Nanobody mutants against a HicB antitoxin

The target is the type II toxin-antitoxin system HicB family antitoxin of Blautia obeum, or possibly one domain of it.

Target sequence: MNYCIMMKYSAKENCYIVTVPDLPGCMADGKSPNEAYENVKNVIQEWIDTAMAAGRTIPEPSFGQDNF

Starting nanobody, numbered sequentially along the chain: DVQLQASGGGSVQAGGSLRLSCVASQNISNAFLLGWYRQVPGSQRERVALIQFKRIYYAGSVEGRFTISRDNAKNSIYLQMNNLKPEDSAVYYCRAVTEDDYWGQGTQVTVSS

Predicted complex (target, then binder):
């Protein structure tokens, strides 16, 4: 699981929201950065499982894979 | 290609109820994300209620008042909105993410005090 995640704080919702640019519709949130991160890991696995069950191509990690 | 048709908006007095419907042109049972967003002029579109696999999200401002549901046999998503408040007034958009990201045309909800 080497997908880039994007996390931001939402003042309106008072929570951290995480999205996964390479996996459309893959998102989670949490009251803390750790909670949001743990939640998105579970959502990523379920996204992959759903895509495989539907015979869909699973995107390889490409976003945010630049060398630092 | 999935087309989404939203309906059920209208005008209602505060405390009233409305039920939004969104019908997809093809099967959405394997969607990665389904749900409703809303937007008032001058603001960004915000999450209202989402179904993501077995998970359901509600914005805090609507929790306990709104209920999202789906009917896979009818390729439909619903939003039951109870105890409506003026701050719920917005254009409501349904969304489905399958192989691509699809949005409905929007349906106006107007709640008067």
């Amino acid at each position: 699981m080497n997908y880039c995640i994007m996390m931001k704080y939402s003042a309106k919702e008072n929570c951290y929201i995480v999205t996964v640019p390479d996996l459309p519709g893959c998102m989670a949130d949490g009251k803390s950065p750790n909670e949001a991160y743990e939640n998105v890991k579970n959502v990523i696995q379920e996204w992959i499982d759903t895509a495989m069950a539907a015979g869909r191509t699973i995107p390889e990690p490409s976003f945010g894979q630049d060398n630092f | 290609d999935v087309q989404l048709q939203a309906s059920g908006g209208g005008s209602v007095q505060a405390g009233g109820s409305l039920r939004l419907s969104c019908v997809a042109s093809q099967n959405i049972s394997n969607a990665f994300l389904l749900g409703w967003y809303r937007q008032v002029p001058g603001s960004q579109r915000e999450r209202v209620a989402l179904i993501q696999f077995k998970r359901i999200y509600y914005a805090g401002s609507v929790e306990g008042r709104f209920t999202i549901s789906r009917d896979n046999a009818k390729n439909s998503i619903y939003l039951q909105m109870n105890n409506l408040k003026p701050e719920d007034s917005a254009v409501y958009y349904c969304r489905a993410v399958t192989e691509d990201d699809y949005w409905g045309q929007g349906t106006q909800v107007t709640v008067s005090s």

All structures and binding effects described here are computed predictions, not measurements.

The first mutant pairs p.Lys54Arg in the binder's CDR2 with p.Glu99Asp in CDR3. Lys54 grazes target Glu46, and Glu99 rests against target Arg56. Next to the starting design, this mutant is predicted to bind about equally well, so the start remains the current lead. Arg54 finds no steady partner and the shorter Asp99 only brushes Arg56. Both charges are preserved, and the lost contact probably matters little.

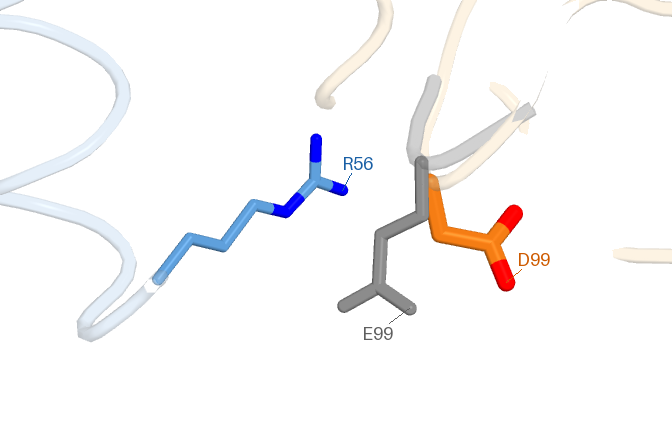
The p.Glu99Asp replacement beside target Arg56, with the old side chain gray, the new one orange and target residues blue. Each close-up shows one of several predicted models, with close polar atoms joined by dashes; the description keeps to bonds found in a majority of the models.

Next come p.Gln52Leu and p.Phe53Asn in CDR2. Gln52 hydrogen-bonds to the backbone of target Gly25 and Met27 and touches Met27 and Val43, while Phe53 covers the target helix at Val43, Glu46, Trp47 and Thr50. Against the current lead, the mutant is computed to bind more weakly and is dropped. It has no reliable pose. Leucine cannot make glutamine's side-chain hydrogen bonds, a plausible cost, but the replacements cannot be judged separately.

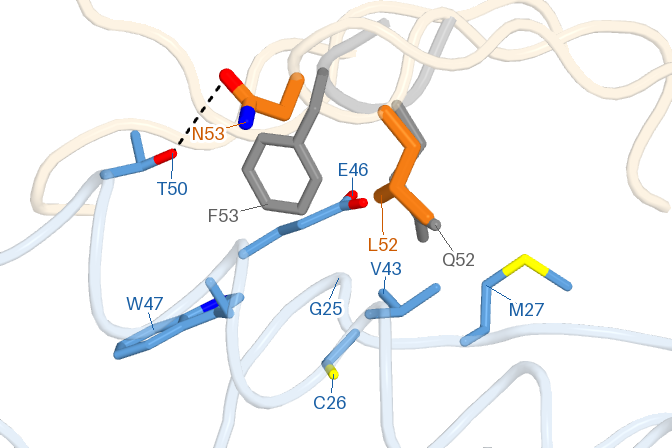
The p.Gln52Leu and p.Phe53Asn replacements with target Gly25, Met27, Val43 and Trp47.

In CDR1, p.Leu33Gly removes a side chain that lies against target Gly25. With it in place, predicted binding is weaker than for the current lead. Gly33 makes no lasting contact. Binder Leu50 and Tyr57 now touch target Met27, but binder Arg47 and Tyr57 lose their polar links to target Glu13. A target glycine leaves its backbone exposed, and the binder probably needs some side chain to cover it.

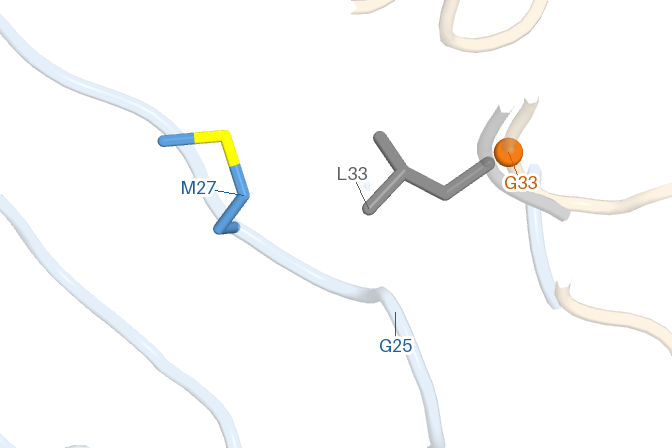
The p.Leu33Gly replacement with target Gly25 and Met27.

Back in CDR2, p.Lys54Leu accompanies p.Tyr57Glu. Lys54 just reaches target Glu46, and Tyr57 hydrogen-bonds to target Glu13. Compared with the current lead, the mutant is predicted to bind far worse, and it cannot be placed with confidence. Removing a positive charge and adding a negative one may suit this surface poorly, given the acidic Glu13, Asp29 and Glu46 of the target.

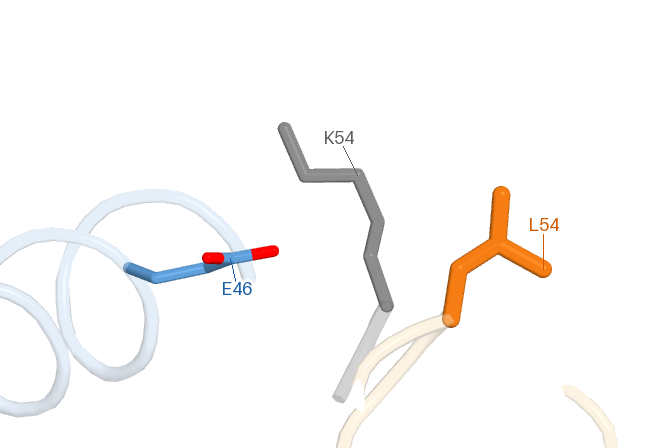
The p.Lys54Leu replacement laid onto the earlier design's pose, beside target Glu46.

The CDR1 pair p.Phe32Gln and p.Leu33Ile alters a ring that contacts target Trp47, Thr50, Ala51 and Arg56, and the leucine over target Gly25. Set against the current lead, the mutant binds more weakly in the model. Gln32 keeps the helix contacts and hydrogen-bonds to the Trp47 backbone, and Ile33 still covers Gly25. Farther away, binder Arg47 loses its salt bridges to target Glu13 and Asp29, which may outweigh the new hydrogen bonds.

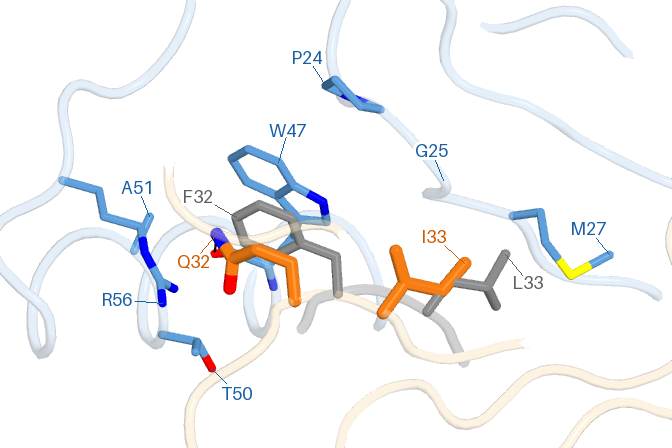
The p.Phe32Gln and p.Leu33Ile replacements with target Gly25, Trp47, Thr50 and Ala51.

The next mutant combines p.Phe32Glu, p.Gln52Leu and p.Thr98Glu. Phe32 lies on the target helix, Gln52 bonds to the target backbone, and Thr98 in CDR3 skims target Arg56. With these in place, binding is expected to be weaker than for the current lead. Both glutamates form salt bridges with Arg56, but Glu32 keeps only Trp47 of the helix, and Leu52 touches target Met27 and Val43 without hydrogen bonding. The salt bridges apparently do not repay those losses.

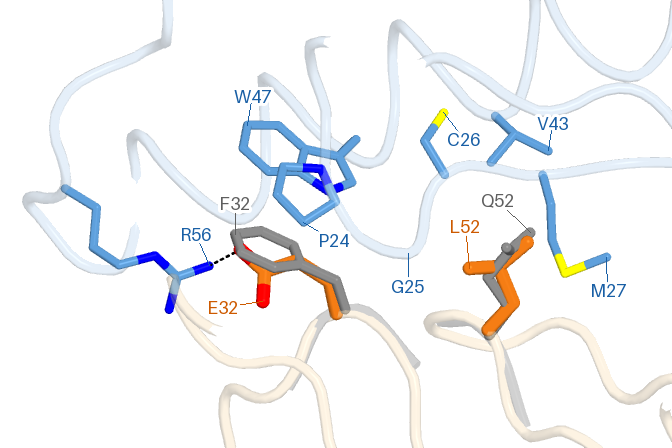
The p.Phe32Glu and p.Gln52Leu replacements with target Met27, Val43, Trp47 and Arg56.

The single replacement p.Asn30Thr changes a CDR1 residue that touches target Ala54 and makes a backbone hydrogen bond to target Arg56. Next to the current lead, it is predicted to bind about equally well and is not kept. Thr30 retains both contacts and adds a hydrogen bond to Arg56, while binder Gln52 loses its bond to target Gly25. The two effects may cancel.

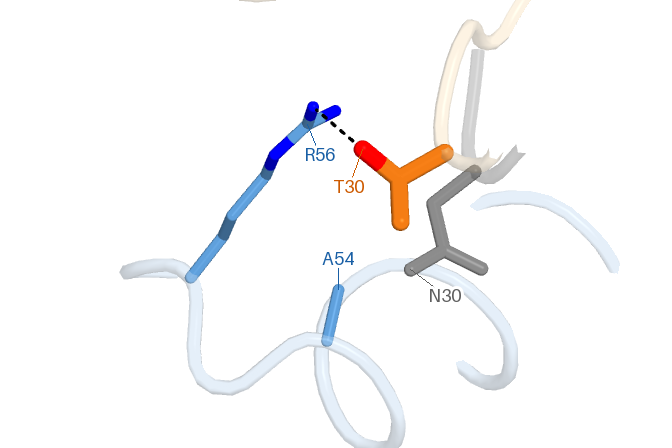
The p.Asn30Thr replacement with target Ala54 and Arg56.

In CDR2, p.Phe53Ser and p.Tyr57Lys replace the ring on the target helix and the tyrosine bonded to target Glu13. Versus the current lead, the mutant is computed to bind more tightly, and it becomes the new lead. Ser53 only grazes target Glu46, but binder Phe32 shifts toward target Val43 and Gly25, giving up Ala51 and Arg56. Lys57 forms a salt bridge with target Asp29. Either that bridge or extra room for CDR1 could explain the gain.

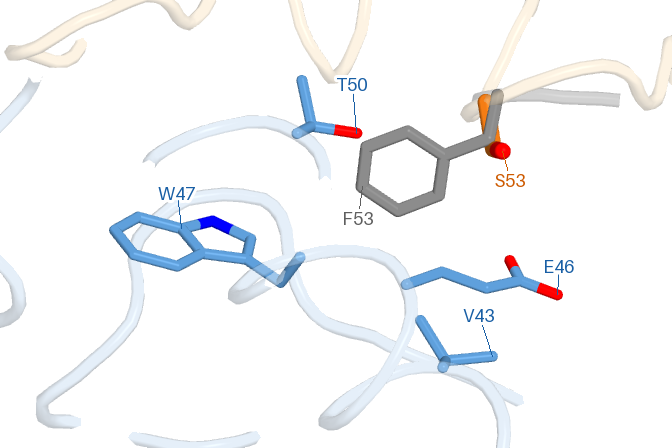
The p.Phe53Ser replacement with target Val43, Glu46, Trp47 and Thr50.

On this background come p.Asn30Thr, p.Phe32Thr and p.Lys57Ser. Asn30 hydrogen-bonds to target Arg56, Phe32 spans target Gly25 and the helix from Val43 to Thr50, and Lys57 pairs with target Asp29. With the three in place, predicted binding is stronger than for the current lead, and all are carried forward. Thr30 recovers contact with target Ala54. Thr32 hydrogen-bonds to target Trp47 while fitting against it, Thr50 and Ala51, and binder Gln52 and Arg55 reach target Val43. Ser57 has no steady partner, so the lysine's salt bridge is dispensable here. Threonine's mix of hydroxyl and methyl may suit the helix, though no replacement can be credited alone.

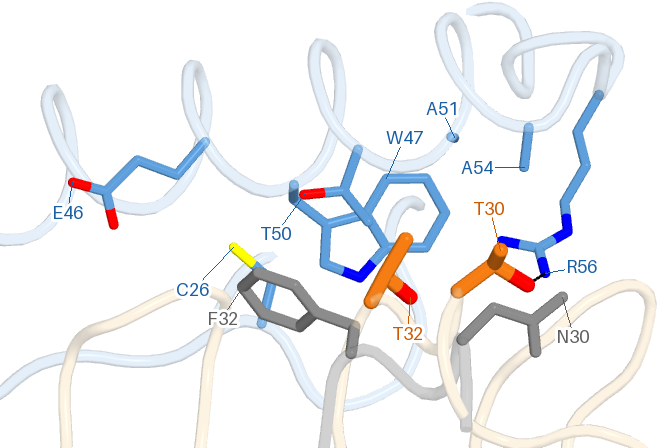
The p.Phe32Thr and p.Asn30Thr replacements with target Trp47, Thr50, Ala51, Ala54 and Arg56.

Then p.Thr30Gly, p.Leu33Tyr and p.Val97Ile are tried together. Thr30 holds target Ala54 and Arg56, Leu33 covers target Gly25, and Val97 in CDR3 sits on target Pro24. Beside the current lead, the mutant is predicted to bind far worse. Gly30 keeps only the backbone hydrogen bond. Tyr33 and Ile97 retain their partners, but binder Asp101 leaves Pro24 and binder Arg47 leaves target Met27. Added bulk may be crowding the target's Pro24 and Gly25 loop.

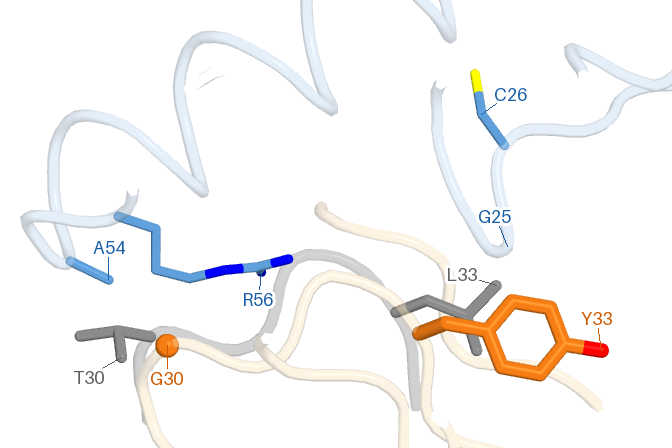
The p.Thr30Gly and p.Leu33Tyr replacements with target Gly25, Ala54 and Arg56.

Another mutant carries p.Thr30Glu, p.Thr32Leu and p.Arg95His. The threonines hydrogen-bond to target Arg56 and Trp47 respectively, and Arg95 in CDR3 lightly touches target Pro24 and Gly25. Against the current lead, modelled binding is far weaker. Glu30 and Leu32 preserve the packing but lose the side-chain hydrogen bonds, and His95 makes no stable contact. The missing hydroxyls are one plausible cause, and the change at 95 is another.

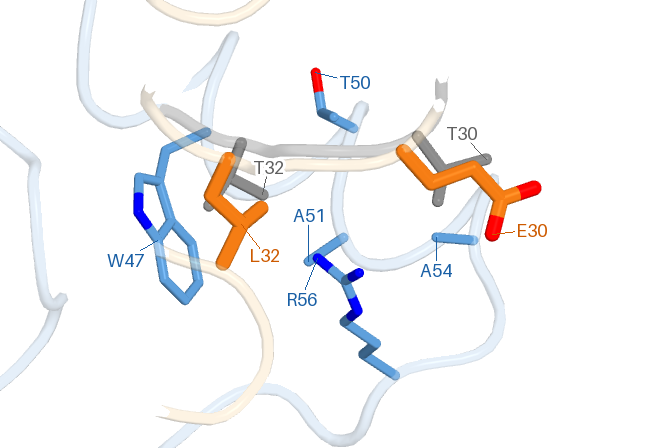
The p.Thr32Leu and p.Thr30Glu replacements with target Trp47, Thr50, Ala54 and Arg56.

The replacements p.Ala31Gly and p.Val97Ala trim a CDR1 residue that brushes target Thr50 and Arg56, and the valine on target Pro24. With both in place, binding is predicted to be far weaker than for the current lead, and no dependable pose emerges. Glycine may loosen CDR1, and alanine offers the proline ring less nonpolar surface.

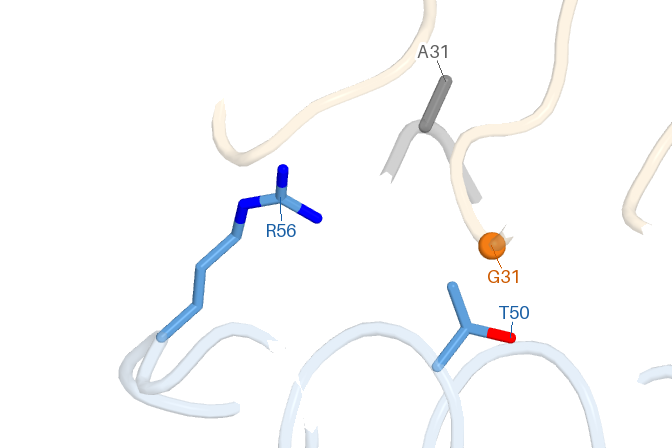
The p.Ala31Gly replacement laid onto the earlier design's pose, with target Thr50 and Arg56.

Next, p.Leu50Ile, p.Val97Arg and p.Asp101Tyr change the CDR2 leucine on target Met27 and the CDR3 residues on target Pro24. Relative to the current lead, the mutant is expected to bind far worse. Its placement is again uncertain, so contacts offer no explanation, though arginine and tyrosine may be too large to fit around Pro24.

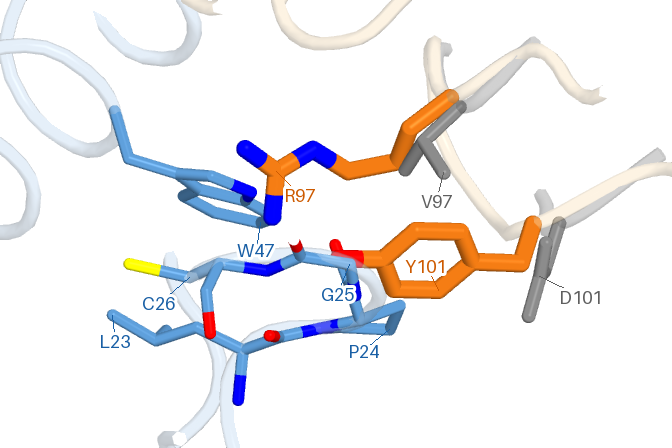
The p.Val97Arg and p.Asp101Tyr replacements laid onto the earlier design's pose, with target Pro24, Gly25 and Trp47.

Now p.Leu33Tyr appears alone, replacing the leucine over target Gly25. Versus the current lead, it is computed to bind far more weakly. Tyr33 still touches Gly25. Binder Thr30 loses its side-chain hydrogen bond to target Arg56, although binder Gln52 and Thr98 gain hydrogen bonds. The ring is probably too bulky for the site, and it could by itself account for the earlier triple mutant's decline.

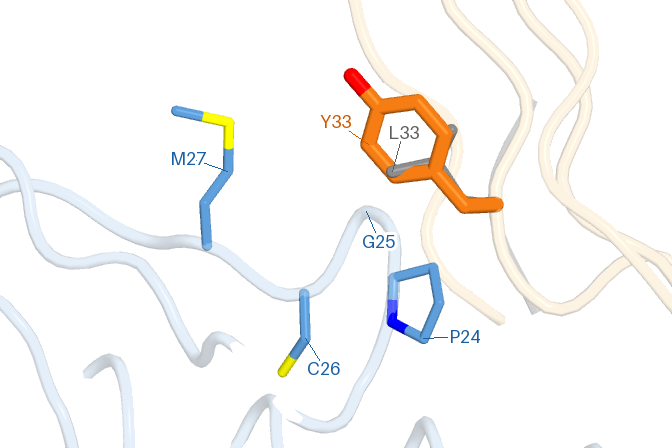
The p.Leu33Tyr replacement with target Pro24, Gly25 and Met27.

At the same spot over target Gly25, p.Leu33Val shortens the leucine. With valine in place, predicted binding is stronger than for the current lead, and the replacement is kept. Val33 touches Gly25 and the other contacts are unchanged, so they do not explain the gain. Considering glycine and tyrosine too, a compact side chain probably covers this backbone without crowding it.

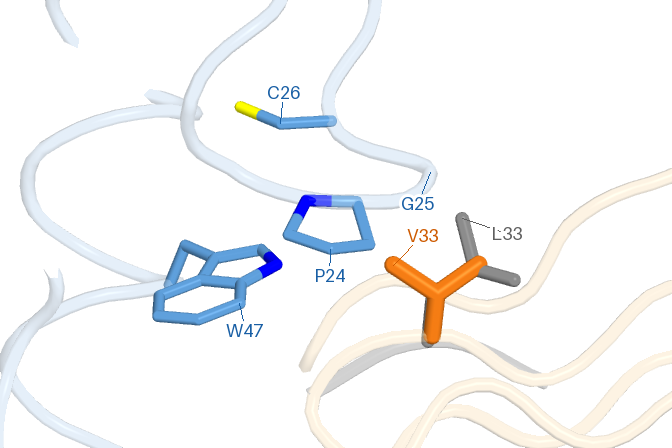
The p.Leu33Val replacement with target Pro24, Gly25 and Trp47.

The combination p.Thr30Val, p.Val33Phe and p.Thr98Val alters the threonine on target Ala54 and Arg56, the valine on target Gly25, and the threonine skimming Arg56. Next to the current lead, the mutant is predicted to bind far worse. Val30 and Val98 hydrogen-bond to Arg56 only through backbone, Phe33 stays on Gly25, and binder Arg47 regains a salt bridge to target Glu13. By analogy with tyrosine, the ring at 33 is the likeliest cause.

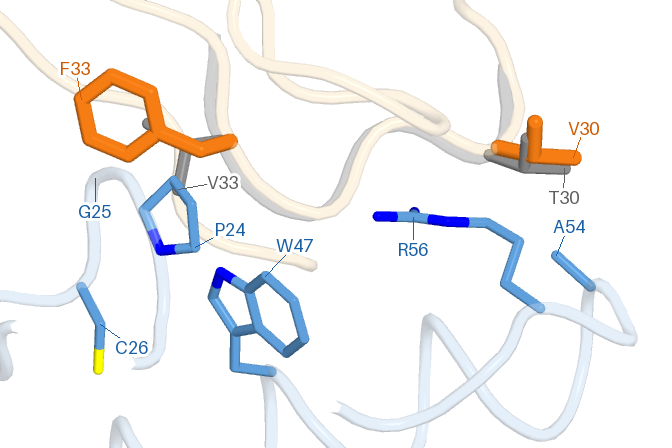
The p.Thr30Val and p.Val33Phe replacements with target Gly25, Ala54 and Arg56.

The pair p.Thr30Asp and p.Thr98Gly replaces the threonine bonded to target Arg56 and the one that grazes it. Against the current lead, computed binding is far weaker, with no trustworthy pose. An acid near Arg56 again brings no evident benefit, and glycine may make CDR3 too flexible, but the cause remains unresolved.

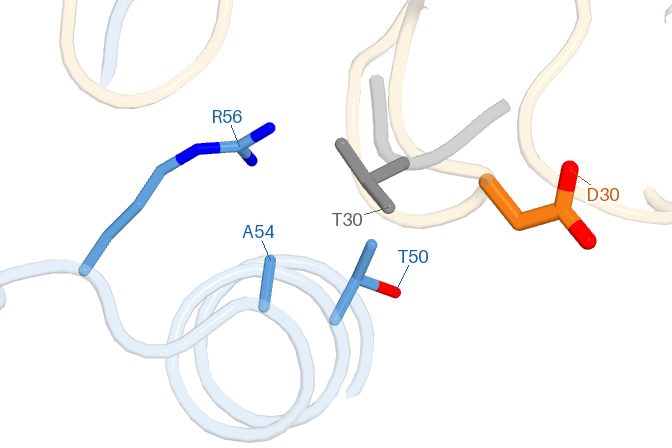
The p.Thr30Asp replacement laid onto the earlier design's pose, with target Thr50, Ala54 and Arg56.

The best design overall carries p.Asn30Thr, p.Phe32Thr, p.Leu33Val, p.Phe53Ser and p.Tyr57Ser. It is predicted to bind far better than the start, with a confidently modelled interface.

Final sequence: DVQLQASGGGSVQAGGSLRLSCVASQNISTATVLGWYRQVPGSQRERVALIQSKRISYAGSVEGRFTISRDNAKNSIYLQMNNLKPEDSAVYYCRAVTEDDYWGQGTQVTVSS

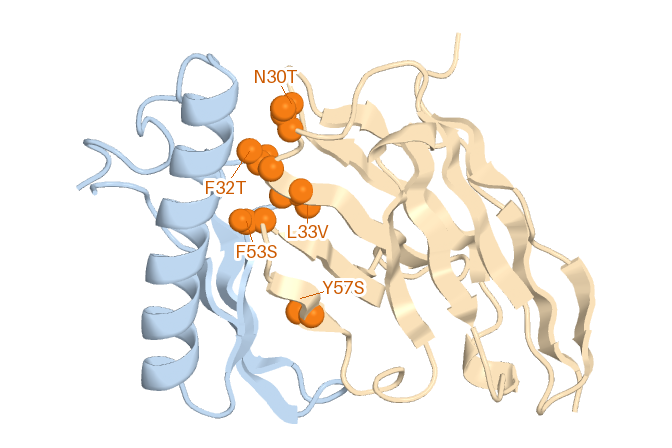
The whole final complex, with the target pale blue, the binder pale orange and side chains that differ from the start as orange spheres.

The predictions favor compact side chains in CDR1: threonine at 30 against target Ala54 and Arg56, threonine at 32 against target Trp47, Thr50 and Ala51, and valine at 33 over target Gly25. Only the valine improves the design as a lone replacement. Serines serve at binder positions 53 and 57, where the original rings prove unnecessary.

The best model also keeps binder Gln52 bonded to the backbone of target Met27, Leu50 against that methionine, and Val97 and Asp101 on target Pro24. Binder Arg55 pairs with target Glu46, and in the framework, binder Glu46 and Arg47 pair with target Lys12 and Asp29 respectively. These salt bridges are never tested by replacement.

The clearest things to avoid are an aromatic ring or glycine at binder position 33. On evidence from combined replacements only, the predictions also disfavor leucine at 52, glutamate at 57, resizing Val97, adding glycines to the loops, and trading the CDR1 threonines for nonpolar residues or for acids near target Arg56.